The target is a macro domain-containing protein.

Target sequence: MSAKRDIFVFGSNLAGRHGGGAARFALDNHGAVYGQGIGLQGNSYGIPTKDFYIETLPLDIIEDHVCSFKAFARQHDELTFYVTPIGCGLAGYKRPQIRPMFADMPSNCRFAETWDEAD

Starting nanobody, numbered sequentially along the chain, as is the target: EVQLVESGGGVVQPGRSLRLSCAASGFTLIYYVVHWVRQAPGKGLEWIGNIASPDNANYNPSLKSLVTISRDDSTNTLYLQMNSLRAEDTAIYYCARIHIYRGEIIEGPDDYWGKGTLVTVSS

In silico complex, binder last:
């Protein structure tokens, strides 16, 4: 039996400036790569919720990046993804606005306990 | 429809400079990361770099002194400036909306690639 590698999924900016919130936590604890805004990095995965200028992305753009994440996760069943409430910190969206984007997640994706926290 | 169209390739003498363009349509460059990648004859794909902000680009360390990436958001166009070209820079050059990890391409089902533009460095 082989253990799957656990991947911390966090909200990022497109510039990869992991300066606060979940992005800083990923940088400090899960091998996120400064300068990388999207995708697998160490034991973490960045879903952008802010642009290159650290401005909040429109919800439809975030949803497109979430779809890309789900497609990536389907192709990498050797990994287990723990999805945080991306976009719900400094980006300013609420969990009910973001949670539906993760409908029909692949079976190797889990919602992190931080979804249970109040907005 | 997402499209990426490279242009500006051709035959150039060693030591010369060349600027390649990548016109993006169907999406806005400021909301995504697009990379330059090249493939020399008989070789694998080599990541060149991307641009994170007007003053901050990320480059393959082996190519950093030879290339500059820039972006014009008003025309939704990515540029690759190459200087002091050598014979080993002969390659097909692509712009691509893909995932990169530690300089390596991670293939995915939602990758978008241009058709490429050939640069031949020959005397």

All structures and outcomes here are computed predictions, and none has been confirmed by experiment.

Q: What does I30F, in the binder's CDR1, do to the starting design?

A: Predicted affinity holds steady, so the starting design remains the reference. Ile30 only grazes target Leu14, Asp51 and Phe52, while the new ring rests against Asp51 and Tyr53. Closer contact alone brings no clear benefit.

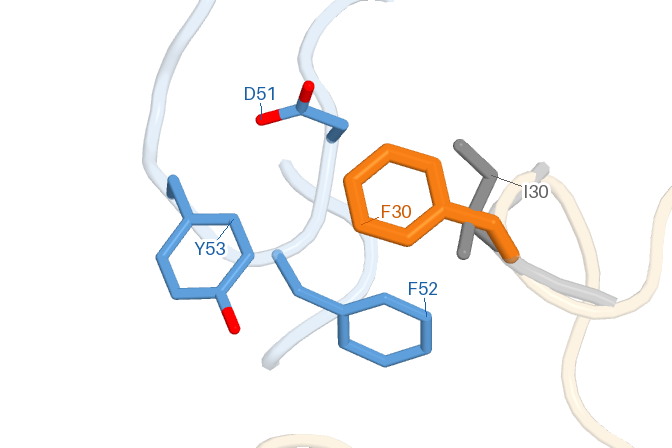
I30F, with the old side chain in gray, the new one in orange and target Asp51, Phe52 and Tyr53 in blue. Dashes in these pictures mark polar contacts in a single prediction; the text follows the consensus of the predictions, so the two can differ.

Q: How does Y32D, also in CDR1, compare?

A: Predicted affinity falls sharply. Tyr32 hydrogen-bonds to target Asp64 and lies against His65. The mutant cannot be placed reliably, but a short, negative side chain would probably give up those contacts and repel Asp64.

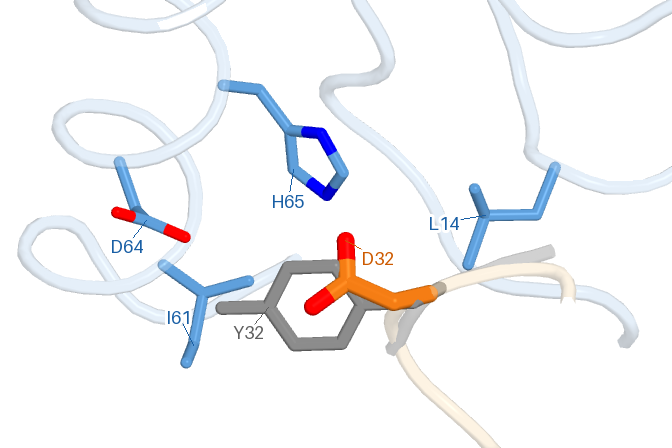
Y32D laid onto the earlier design's pose, beside target Leu14, Ile61, Asp64 and His65.

Q: What happens when I30L in CDR1 is paired with G108V in CDR3?

A: Predicted affinity rises, and this mutant becomes the reference. Leu30 settles against target Asp51, Phe52 and Tyr53. Val108 reaches target Phe72, where glycine had no lasting contact, although binder Pro109 leaves target Ala71. Both substitutions plausibly bury more surface, but their contributions cannot be separated.

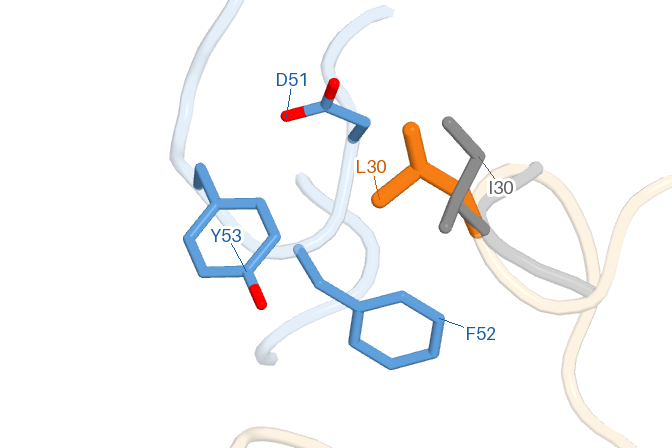
I30L with target Asp51, Phe52 and Tyr53.

Q: What is the effect of Y31V in CDR1?

A: There is a large fall in predicted affinity. Tyr31 covers a hydrophobic patch formed by target Leu57, Pro58 and Ile61, and its backbone hydrogen-bonds to target His65. The mutant's position is uncertain, but valine is probably too short to span that patch.

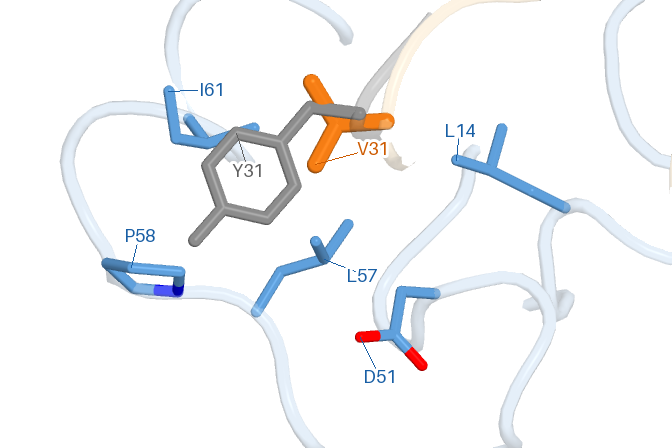
Y31V among target Leu14, Asp51, Leu57, Pro58 and Ile61.

Q: How does A52K, in CDR2, fare?

A: Predicted affinity falls far below that of the reference. Binder Ala52 sits lightly against target Leu14, Ala15, Gly35 and Phe52. No dependable pose emerges with lysine, whose long, charged side chain may not fit this mostly nonpolar spot.

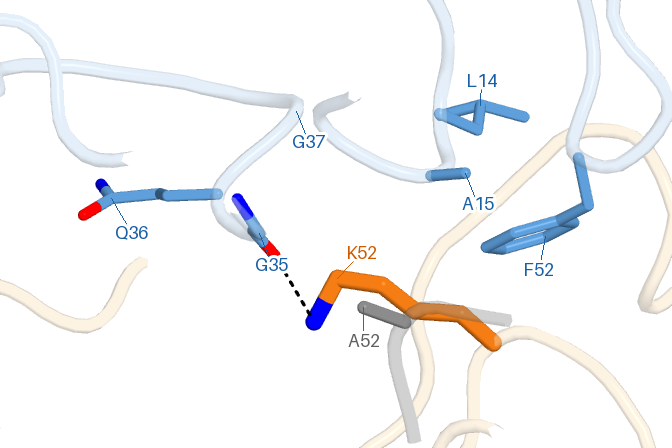
A52K with target Leu14, Ala15, Gly35, Gln36, Gly37 and Phe52.

Q: Back in CDR1, what does Y32W do?

A: It leaves predicted affinity about level, and tyrosine stays. Tryptophan keeps contact with target Asp64 and His65 and extends to Ser68. However, Asp64 loses both the tyrosine's hydrogen bond and its salt bridge with binder Arg97, and binder Leu30 slips off target Phe52. The broader ring may offset these losses.

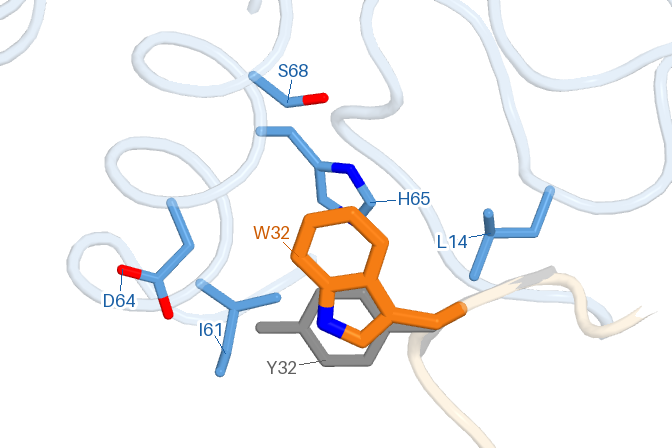
Y32W beside target Leu14, Ile61, Asp64, His65 and Ser68.

Q: What comes of S53G in CDR2?

A: Predicted affinity rises, and Gly53 joins Leu30 and Val108 in the reference. The contacts do not explain the gain: serine leans on target Ala15, glycine merely brushes target Phe52, and binder Leu30 loses its contact with Phe52. Glycine's backbone freedom may let the loop adopt a more comfortable shape.

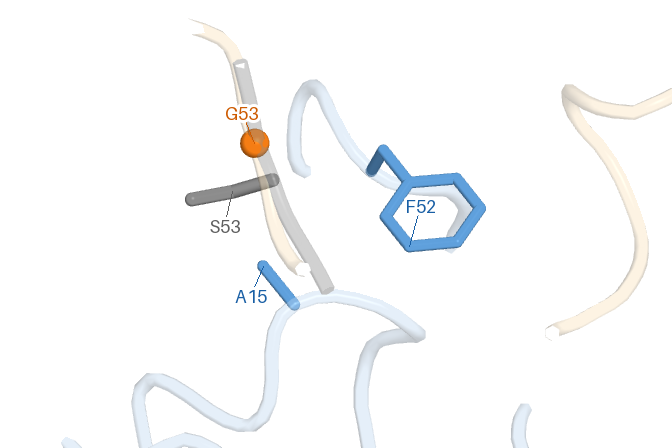
S53G near target Ala15 and Phe52.

Q: Moving to CDR3, how does Y101I compare?

A: Predicted affinity falls steeply. Isoleucine keeps the tyrosine's contact with target Leu40 and adds Phe72, while binder Asn56 gains a hydrogen bond to the backbone of target Ala15. But binder His99 comes away from target Tyr45, and binder Ile106 from Phe72, suggesting that the rest of the loop fits less well.

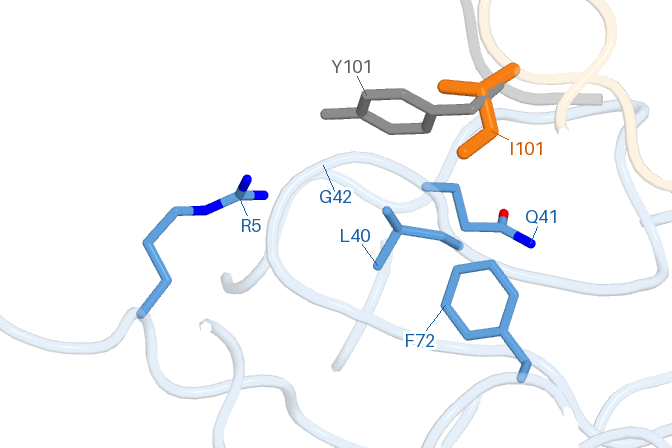
Y101I with target Arg5, Leu40, Gln41, Gly42 and Phe72.

Q: What about L30N in CDR1 together with Y101R in CDR3?

A: With this pair, predicted affinity falls a long way. Leu30 rests on target Asp51 and Tyr53, whereas asparagine only skims Leu14, Asp51 and Phe52. Binder Arg101 still meets target Leu40 but brings its positive charge close to target Arg5. Looser packing, repulsion or both could be responsible.

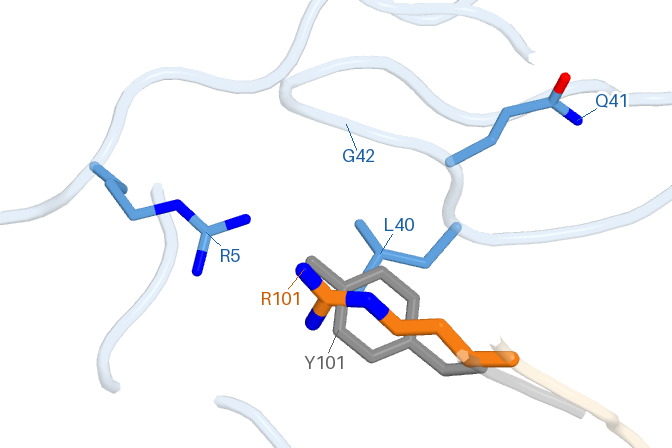
Y101R beside target Arg5, Leu40, Gln41 and Gly42.

Q: What does L30M do in CDR1?

A: Predicted affinity hardly moves, so the reference keeps leucine. Methionine holds on to target Tyr53 but gives up Asp51, while binder Val108 picks up target Ala71. This looks like an even trade.

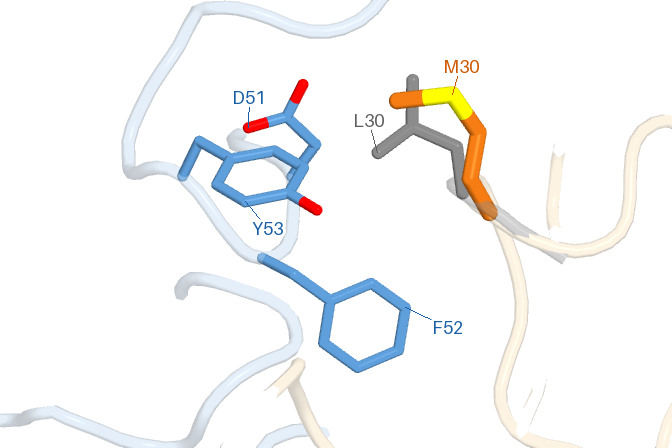
L30M with target Asp51, Phe52 and Tyr53.

Q: How does the design respond to A52F in CDR2?

A: Its predicted affinity falls heavily. The ring presses against target Ala15 and Gly35, which alanine only grazes, and over in CDR3, His99 loses its packing against target Tyr45. Taken with the lysine mutant, this suggests that bulk here pushes the binder out of position.

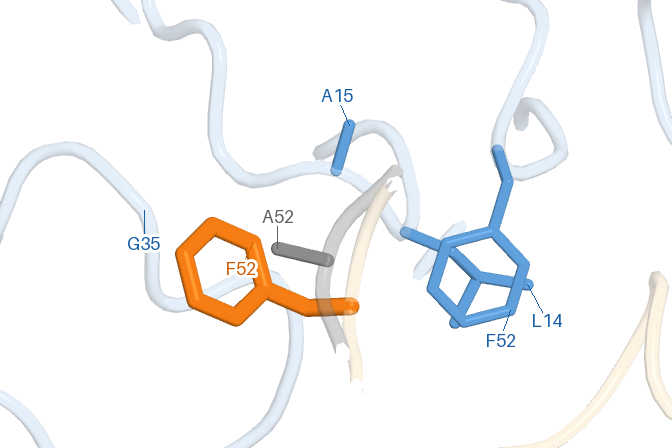
A52F among target Leu14, Ala15, Gly35 and Phe52.

Q: What follows from Y101P in CDR3?

A: The result is a large fall in predicted affinity. Both proline and tyrosine lie against target Leu40, so the contacts offer no clear explanation. Proline removes the aromatic ring and restricts the backbone, and either could matter.

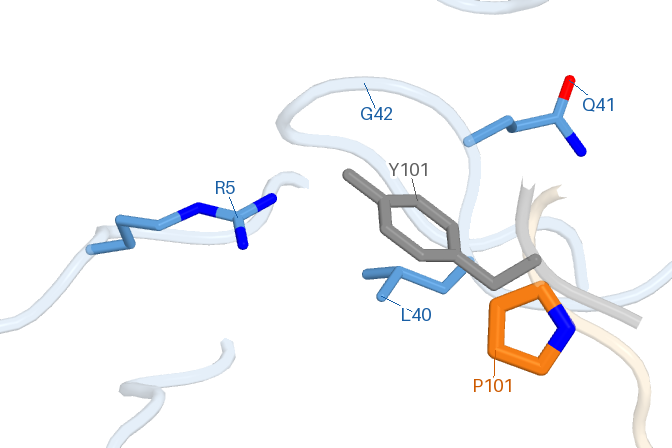
Y101P near target Arg5, Leu40, Gln41 and Gly42.

Q: What happens with Y32F, which removes a hydroxyl group from CDR1?

A: Predicted affinity is essentially unchanged, and the substitution is not kept. Phenylalanine sits against target Ile61, Asp64 and His65 without the hydrogen bond to Asp64. Binder Arg97 also loses its salt bridge there, and binder Asp73 its hydrogen bond to target Tyr53. In return, binder Asn56 hydrogen-bonds to the backbone of target Ala15, and binder Val108 reaches target Ala71. With three aromatic residues faring alike and aspartate far behind, the ring seems to be what counts.

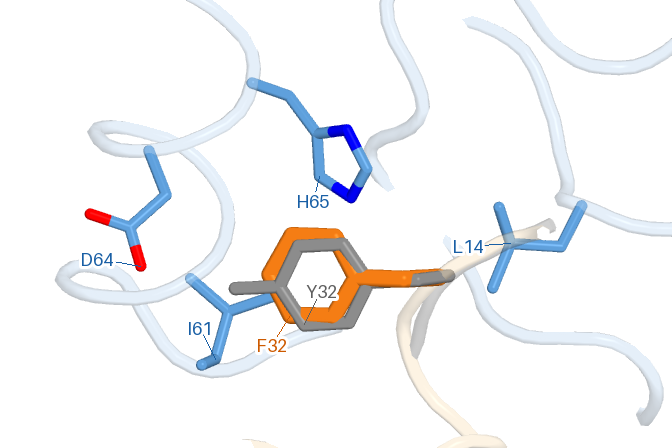
Y32F beside target Leu14, Ile61, Asp64 and His65.

Q: How does L30H, in the same loop, fare?

A: Predicted affinity rises, and His30 enters the reference. Like leucine, histidine lies against target Asp51 and Tyr53, but it also hydrogen-bonds to Asp51. A ring that both packs and bonds may suit this acidic and aromatic pair better than the nonpolar options or the smaller asparagine. Other contacts shift too: binder Pro54 replaces Val33 against target Phe52, and binder Val108 gains target Ala71, while hydrogen bonds from binder Asp73 to target Tyr53 and from binder Asp110 to target Ser68 disappear.

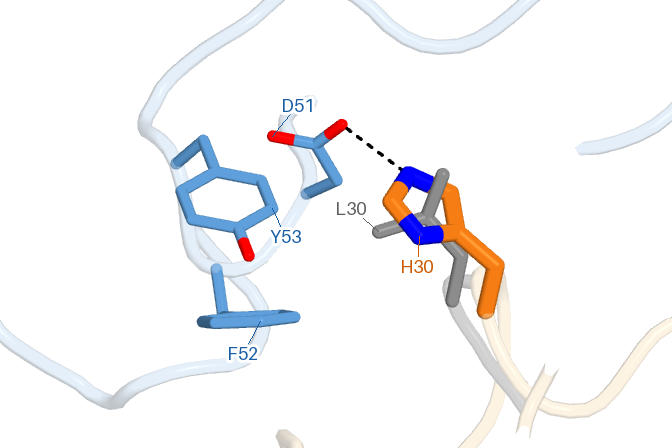
L30H with target Asp51, Phe52 and Tyr53.

Q: What is the effect of Y101W in CDR3?

A: Predicted affinity falls sharply. Tryptophan keeps the contact with target Leu40, and binder Asp110 even regains its hydrogen bond to target Ser68, so the contacts leave the loss unexplained. Since every replacement here fares poorly, tyrosine's particular size and shape may be important.

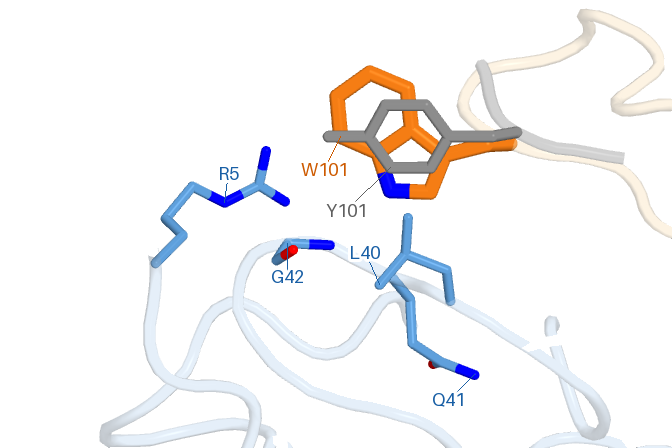
Y101W near target Arg5, Leu40, Gln41 and Gly42.

Q: How does V108F, also in CDR3, compare?

A: Predicted affinity falls, and valine stays. Phenylalanine keeps target Phe72 but swaps Ala71 for Tyr45. Binder His99 loses its hydrogen bond to Tyr45 and its packing against both of those target rings, as if crowded out. Binder Tyr101 and Asp110 gain hydrogen bonds to the target's Gly42 backbone and Ser68, respectively, and binder Pro109 meets Ala71, but these apparently do not compensate.

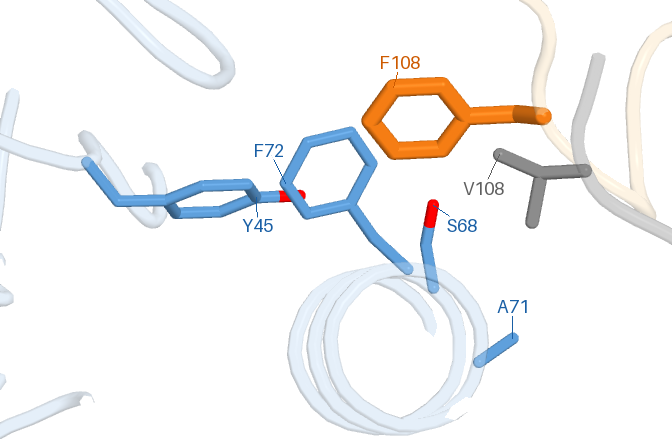
V108F among target Tyr45, Ser68, Ala71 and Phe72.

The best design overall is the L30H mutant, which differs from the start by I30H, S53G and G108V. Its predicted affinity is far higher than the starting design's, and its interface is modelled with confidence.

Final sequence: EVQLVESGGGVVQPGRSLRLSCAASGFTLHYYVVHWVRQAPGKGLEWIGNIAGPDNANYNPSLKSLVTISRDDSTNTLYLQMNSLRAEDTAIYYCARIHIYRGEIIEVPDDYWGKGTLVTVSS

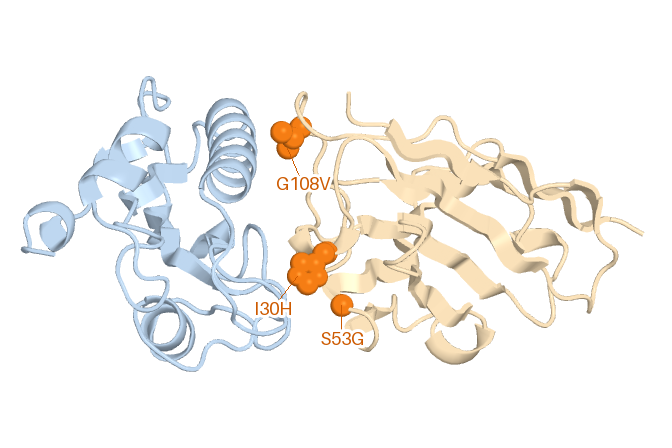
The whole final complex, with the target in pale blue, the binder in pale orange and the side chains that differ from the start as orange spheres.

For this target, the predictions favor a run of rings in CDR1. His30 both packs and hydrogen-bonds at target Asp51, Tyr31 covers target Leu57, Pro58 and Ile61, and an aromatic residue at binder position 32 meets target Asp64 and His65. In CDR2 they favor small residues, with alanine at 52 and glycine at 53, next to the Pro54 that rests on target Phe52.

In CDR3, the favored arrangement keeps Tyr101 on target Leu40 and gathers His99, Ile106 and a compact hydrophobic residue at 108 around target Phe72, leaving His99 room to bond with target Tyr45. Binder Arg97 pairs with target Asp64, although some mutants lose that salt bridge at no net predicted cost.

The predictions argue against shrinking binder Tyr31, adding bulk at binder position 52, putting a large ring at 108 or replacing Tyr101. They also suggest keeping like charges away from target Asp64 and Arg5. A new contact is best judged alongside what the rest of the binder gives up to make it.